# Designing a nanobody against the Actinomycetes mini-circle protein

The target, mini-circle protein from Actinomycetes: MPDNQIRNGTERLIIENLLDHNREALIETVRGLTEAQARRRLVASLTTPISLIKHAAGAERIWFQRFWAGLEESECDGYSRRDEGTFTVTDDESLADVIAEFQRASQKSREIAAGFDLDDTKDNPREGTVSMRWTLLAMIQEFARHAGHGDILREQIDRPTPRNPHAEMEAPGPAT

The starting nanobody, numbered sequentially along its chain: EVQLVESGGGLVQAGGSLRLSCVASGIISSKDSLAWYRQPPGNERDWVATIINTFTVYADSVKGRFTVSRDNAKNTLYLQMNSLEPEDTATYYCWDRQNNIWGQGTLVTVSS

Predicted starting complex, target first:
């Protein structure tokens, strides 16, 4: 994606632009992967390239649809529970589908957020009183962190490294 | 404190259209999450649509047929209902989710 970062402007313009930059950074970690690559288990946790994108869609829905818009779970346009299920990707969900769902959730978040001023507040049972400003910044923080996780996973996919150097050295002599 | 009054219900043949209105007695903000619900005879209230600012979302059963909108200058929420089916027969309520205020309802009957 082009570097369209806005580094000078109103606070809201800069925050929203940086959030969009990180939404795209997440998507870039999986762009061009096959279905098998996107699902590779490269770490001990259940984290995979595709699960990070699905989790990001869930975070969008939890904060903007469930919390700021006040929707019930059944009223949201996709998965919106705060649990480990945000990392669960079924065989029926393609990488393209998960990306499209994240982009759709992001667009709905923009529409909801546009109805609030940065200093508007709501009470959250886990975080206490939070503002729209804090919510946007918290989303930047979360997405940047997960894009970093995705970058490391992507590096392992693109440039695989032997898992155990001793196993390689203990194999039969150099293959011809 | 806001009171909500629905109107525009009535009898319509299948395939027809109706436009429901919900007029608030006070100022409604773009930050208010406003919704339409409906209660079919003998059943629970079902969610139909929600609007907050420009964000809209619809129940699957009405997508493509119903459109929610608002006119903040008139303190009014609208529901445009097209391609009505007998299954759309219900009392329709508007709801201000933020203040937990319901209207009294307007009956829509869709005949075959």
């Amino acid at each position: 994606m082009p570097d369209n970062q806005i580094r000078n402007g109103t606070e809201r313009l800069i925050i929203e632009n940086l959030l969009d930059h990180n939404r795209e950074a997440l998507i870039e970690t999986v762009r061009g992967l096959t279905e098998a690559q996107a699902r590779r288990r490269l770490v001990a946790s259940l984290t995979t390239p595709i699960s990070l994108i699905k989790h990001a869609a869930g975070a969008e829905r939890i904060w903007f649809q469930r919390f700021w818009a006040g929707l019930e779970e059944s009223e949201c346009d996709g998965y919106s529970r705060r649990d480990e299920g945000t990392f669960t990707v079924t065989d029926d969900e393609s990488l393209a589908d998960v990306i499209a769902e994240f982009q759709r959730a992001s667009q709905k978040s923009r529409e909801i957020a546009a109805g609030f001023d940065l200093d508007d507040t709501k009470d959250n049972p886990r975080e206490g009183t939070v503002s729209m400003r804090w919510t946007l910044l918290a989303m930047i923080q979360e997405f940047a962190r997960h894009a970093g996780h995705g970058d490391i996973l992507r590096e392992q996919i693109d440039r695989p490294t032997p898992r155990n150097p001793h196993a390689e050295m203990e194999a039969p002599g150099p293959a011809t | 404190e806001v009171q909500l009054v629905e109107s525009g219900g009535g009898l319509v043949q299948a395939g027809g259209s109706l436009r429901l209105s919900c007029v608030a007695s006070g100022i409604i903000s773009s930050k208010d999450s406003l919704a339409w619900y409906r209660q079919p005879p003998g059943n629970e209230r079902d969610w139909v649509a929600t609007i907050i600012n420009t964000f809209t979302v619809y129940a699957d059963s009405v997508k493509g047929r119903f459109t929610v909108s608002r006119d903040n200058a008139k303190n009014t929420l609208y529901l445009q209902m097209n391609s009505l089916e007998p299954e759309d027969t219900a009392t329709y309520y508007c709801w201000d989710r933020q203040n937990n205020i319901w209207g009294q309802g307007t009956l829509v009957t869709v005949s075959s």

Every structure and outcome here is computed, and none comes from measurement.

## CDR2: positions 52 and 55

The first variant carries the nanobody mutation Ile52Val and gives a large predicted gain. The starting design has no reliable modelled placement on the target, whereas the variant settles with Val52 against target Ala69 and Phe116. Valine is branched and nonpolar like isoleucine but one carbon smaller, so it probably fits this hydrophobic patch more easily. This variant becomes the parent, the design on which further mutations are made.

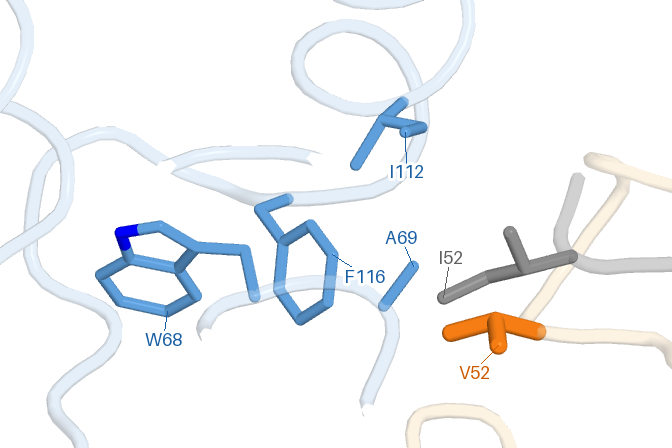
Ile52Val beside target Trp68, Ala69, Ile112 and Phe116, with the old side chain gray, the new one orange and target residues blue. Only one of the repeated predictions is pictured each time, with dashes for its possible hydrogen bonds; only those that persist from model to model count as bonds in the text.

Phe55Ile is expected to reduce affinity sharply. In the parent, Phe55 lies against target Ala69, Lys108, Glu111 and Ile112; with isoleucine, no convincing complex emerges. A broad ring can cover both nonpolar residues and the carbon stems of charged ones, which a smaller, branched side chain may fail to do.

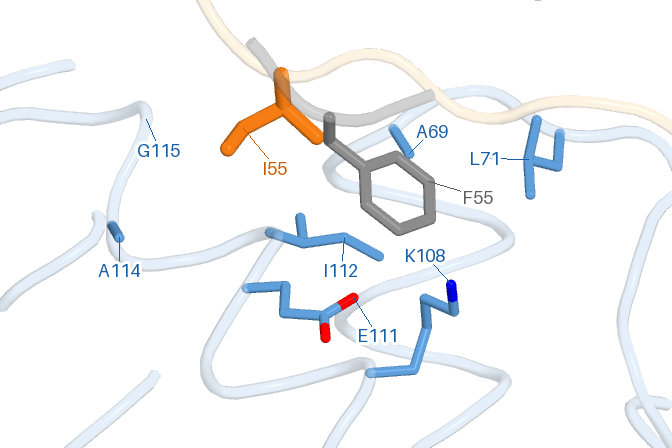
Phe55Ile with target Ala69, Lys108, Glu111 and Ile112.

With Phe55Gln, the modelled interaction gets much weaker. The ring's packing on the target helices gives way to an uncertain binding arrangement. Glutamine has reach, but its flexible, polar side chain is probably a poor substitute for an aromatic face, and the parent keeps Phe55.

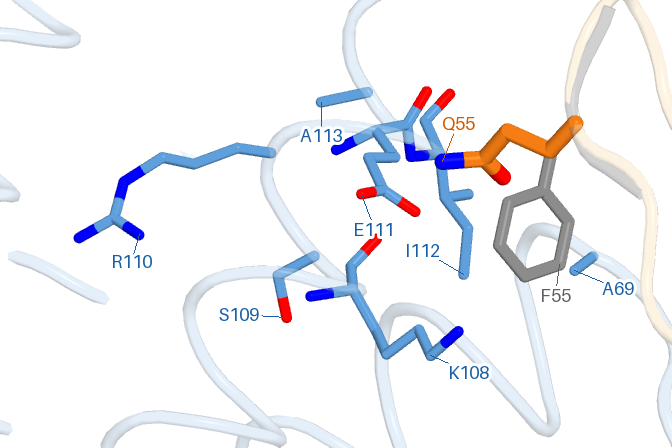
Phe55Gln, laid onto the parent's pose, near target Ala69, Lys108, Glu111 and Ile112.

Val52Thr brings a large predicted loss, and the nanobody can no longer be placed with confidence. Threonine has nearly the shape of valine, with a hydroxyl replacing a methyl. This suggests that the patch formed by target Ala69 and Phe116 needs nonpolar character as well as a suitable size. Val52 stays.

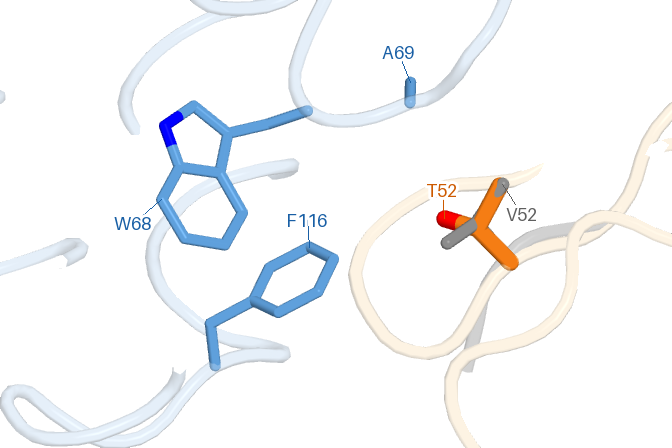
Val52Thr, overlaid on the parent's pose, beside target Trp68, Ala69 and Phe116.

## CDR1 and the target's acidic loop

The mutation Lys31Arg greatly weakens the modelled interaction. Nanobody Lys31 rests against target Phe116 and Asp120 and forms salt bridges with Asp117 and Asp120, while the arginine variant has no well-defined position on the target. Positive charge alone therefore seems insufficient, perhaps because the wider guanidinium group cannot sit where the lysine amine does. The parent retains lysine.

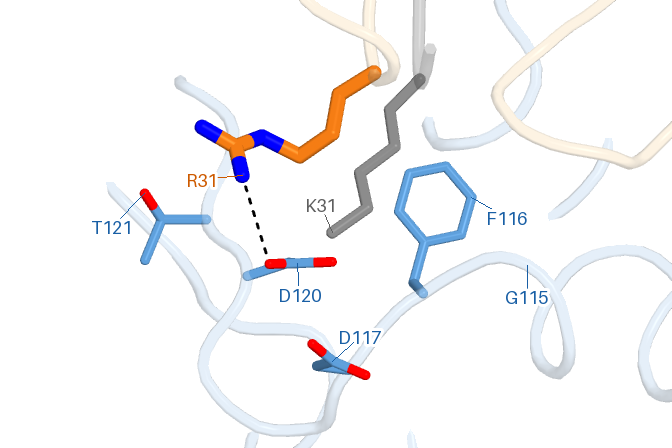
Lys31Arg with target Phe116, Asp117 and Asp120.

## CDR2 and the target helix from Lys108 to Gly115

For Phe55Leu, the result is a large predicted loss. The packing of Phe55 on target Ala69, Lys108, Glu111 and Ile112 is replaced by no dependable arrangement. Since leucine, isoleucine and glutamine all fall short, the size and flatness of the ring probably matter beyond hydrophobicity alone.

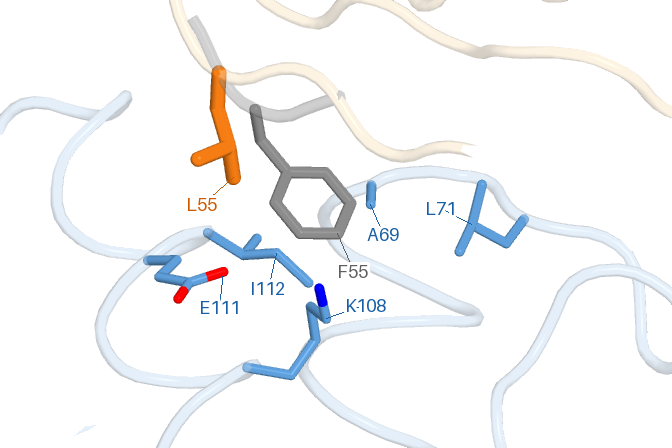
Phe55Leu among target Ala69, Leu71, Lys108, Glu111 and Ile112.

Asn53Ser leaves predicted affinity essentially unchanged. Nanobody Asn53 touches target Gly115 and hydrogen-bonds to its backbone; serine stays in contact but loses the bond. That bond apparently contributes little, as often happens where water can take its place. With nothing gained, the parent keeps Asn53.

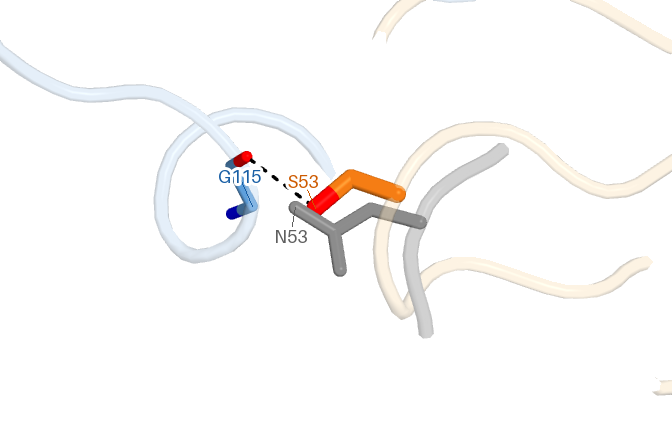
Asn53Ser next to target Gly115.

## CDR3 near target Glu72

Trp95Arg is expected to reduce affinity and is not carried forward. Both tryptophan and arginine only graze target Glu72, and the new positive charge forms no salt bridge with it. These contacts do not explain the loss, but they show that placing opposite charges near each other does not ensure that they pair.

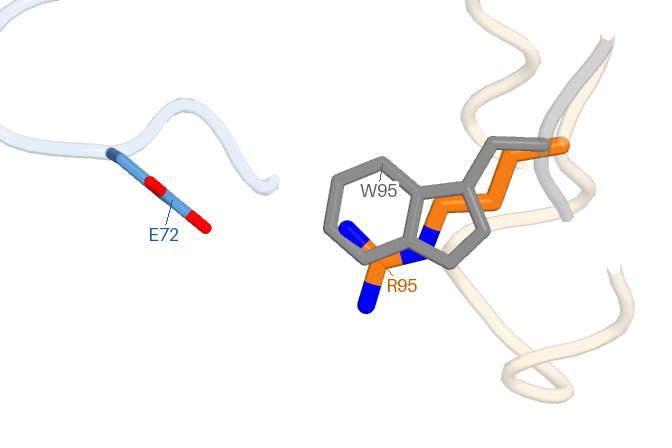
Trp95Arg next to target Glu72.

## CDR2 around target Leu71 and the neighbouring helices

With Val57Ile, the modelled interaction gets stronger. Either side chain sits against target Leu71, and the extra carbon of isoleucine may fill the space there more fully. The gain comes even though nanobody Phe55 loses contact with target Ala69. The new parent carries Val52 and Ile57.

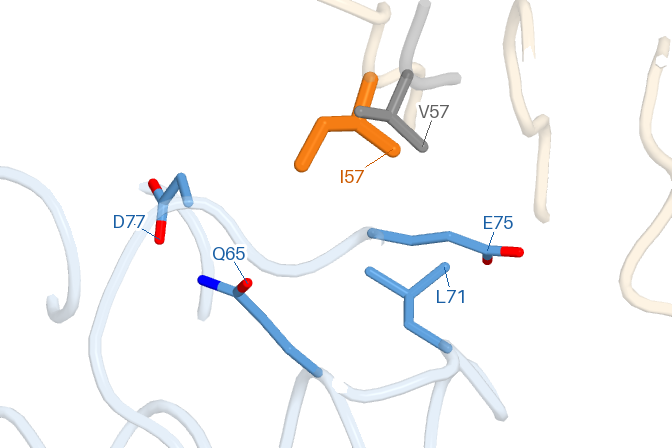
Val57Ile with target Gln65, Leu71, Glu75 and Asp77.

Made on this parent, Phe55Ile gives a large predicted loss and is dropped. This time the complex is defined well enough to compare contacts: isoleucine still meets target Glu111 and Ile112 and picks up Gly115, but it no longer reaches Lys108. The ring's ability to span this stretch of helix may be part of its value.

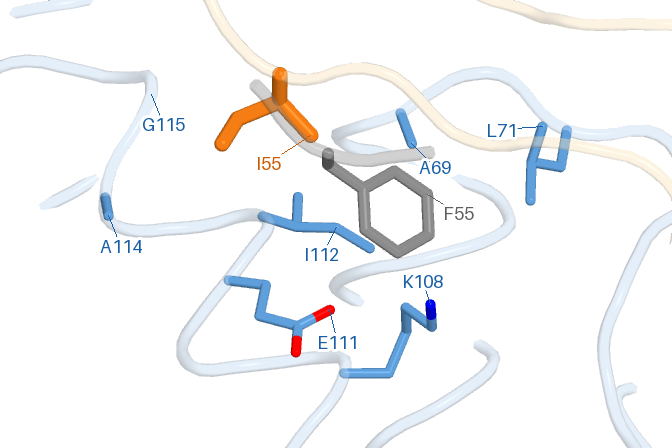
Phe55Ile alongside target Lys108, Glu111, Ile112 and Gly115.

Thr50Val is expected to enhance affinity. Nanobody position 50 contacts target Leu71 before and after, but exchanging a hydroxyl for a methyl probably gives that leucine a better-matched, nonpolar neighbour. Nanobody Ile57 also gains contact with target Glu75. Val50 joins Val52 and Ile57 in the parent.

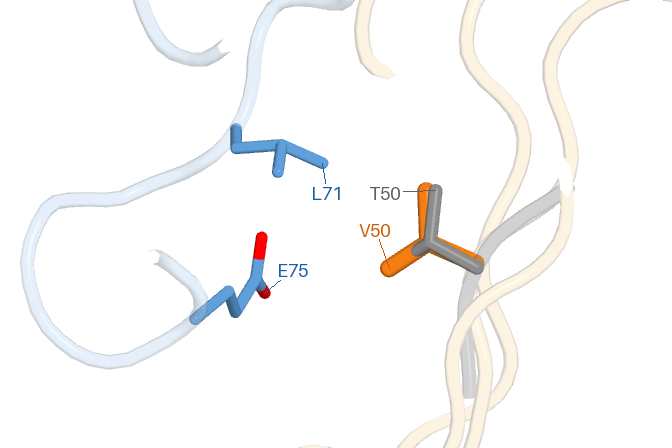
Thr50Val beside target Leu71 and Glu75.

Val52Gly makes the modelled interaction far weaker. Without a side chain, position 52 gives up target Ala69 and Phe116 and makes no consistent contact. Nanobody Lys31 also loses target Phe116, and nanobody Phe55 loses target Glu111; a new contact between nanobody Arg97 and target Gly70 does not compensate. Valine, which is kept, seems to help seat its neighbours as well as fill space.

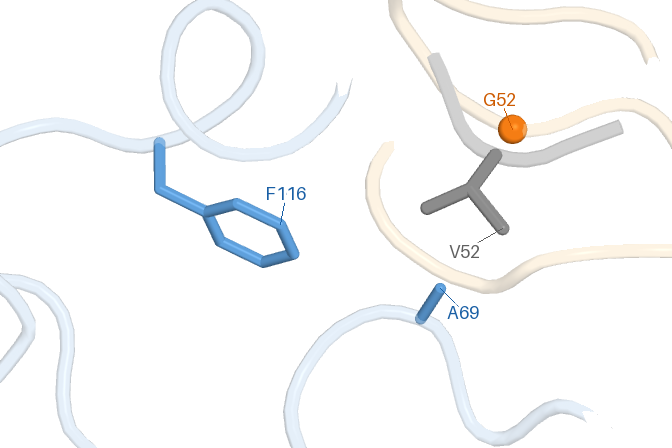
Val52Gly facing target Ala69 and Phe116.

On the parent containing Val50, Phe55Ile is expected to reduce affinity greatly. Isoleucine holds on to target Glu111 and Ile112 but loses Lys108, and nanobody Ile57 parts from target Glu75. The preference for phenylalanine thus persists through the changes made nearby, and Phe55 remains.

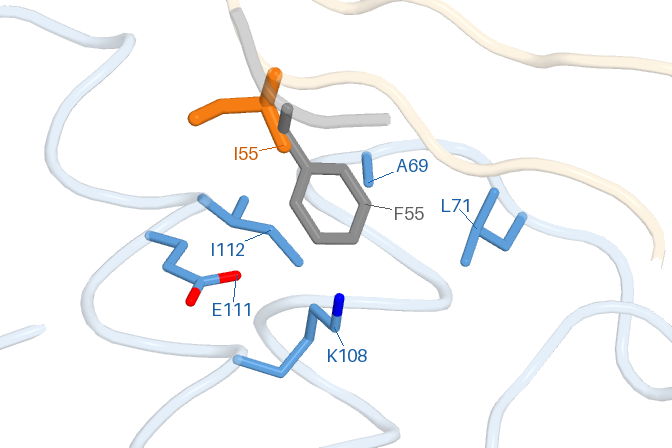
Phe55Ile near target Ala69, Leu71, Lys108, Glu111 and Ile112.

## CDR1 and CDR2 at target Ala69, Gly115 and Phe116

Ser33Asn produces a large predicted loss. Nanobody Ser33 hydrogen-bonds to the backbone of target Ala69, whereas the variant finds no trustworthy binding orientation. Asparagine can also form hydrogen bonds, but it may be too bulky for such a close approach to the target's main chain. Serine is retained.

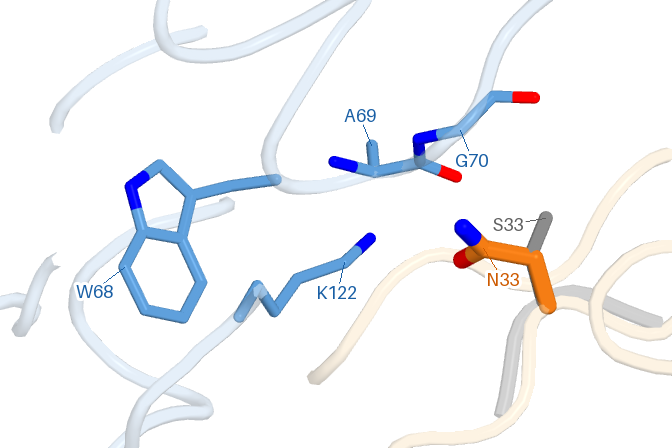
Ser33Asn, laid onto the parent's pose, with target Trp68, Ala69, Gly70 and Lys122.

With Asn53Val, the modelled interaction weakens severely, so the parent is unchanged. Asparagine touches and hydrogen-bonds to target Gly115, while valine leaves the whole placement in doubt. Serine lost that bond at no evident cost on an earlier parent, so the likelier problem is valine's branched, nonpolar side chain, which may crowd the site or disturb the loop.

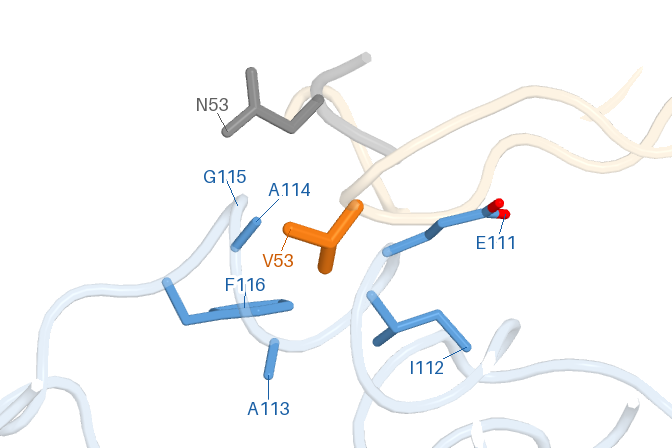
Asn53Val, overlaid on the parent's pose, beside target residues Glu111 to Phe116.

Val52Ile, which restores the starting residue, gives a predicted loss and is not kept. Isoleucine contacts target Ala69 and Phe116 just as valine does, but nanobody Phe55 loses target Glu111, and contact with target Glu75 passes from nanobody Ile57 to Val50. The extra carbon seems to shift the surrounding interface, in keeping with the earlier preference for valine.

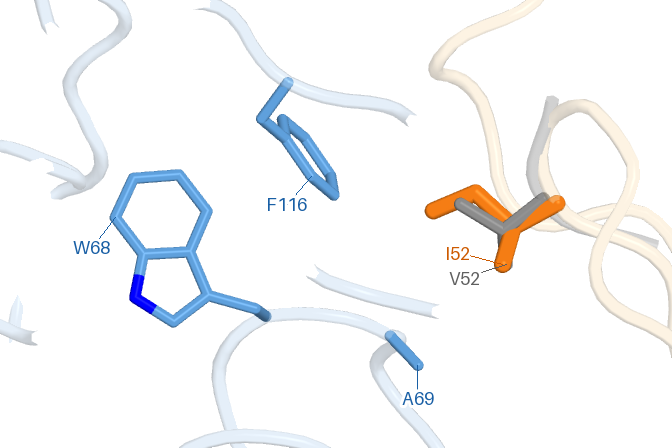
Val52Ile with target Trp68, Ala69 and Phe116.

## The whole interface

The best design combines Thr50Val, Ile52Val and Val57Ile, all in CDR2. It shows a large predicted gain over the start, although its interface is modelled with only moderate confidence.

Its sequence is: EVQLVESGGGLVQAGGSLRLSCVASGIISSKDSLAWYRQPPGNERDWVAVIVNTFTIYADSVKGRFTVSRDNAKNTLYLQMNSLEPEDTATYYCWDRQNNIWGQGTLVTVSS

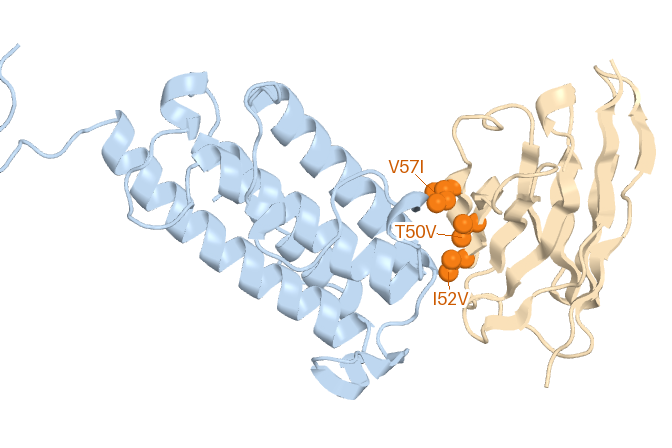
The final complex, with the target pale blue, the nanobody pale orange and the side chains that differ from the start as orange spheres.

The predictions favor a binder with a closely fitted, nonpolar CDR2. Its Val50 and Ile57 cover target Leu71, its Val52 meets target Ala69 and Phe116, and its aromatic Phe55 spans target Lys108, Glu111 and Ile112.

Around this core, they favor lysine at binder position 31 for target Asp117 and Asp120, serine at 33 for the backbone of target Ala69, and a small polar residue, asparagine or serine, at 53. Tryptophan is preferred to arginine at binder position 95 and rests on target Glu72 in the final model. Target Glu75 receives a hydrogen bond from binder Tyr37, packing from Trp47 and Ile57, and a salt bridge from Arg97, which also bonds to the backbone of target Gly70. Binder positions 37, 47 and 97 are never varied, so their importance is untested.

The predictions argue against replacing the binder's Phe55 ring with an aliphatic or amide side chain, against enlarging Lys31 or Ser33, and against valine at 53. At binder position 52, they favor valine over a larger side chain, a more polar one or none at all.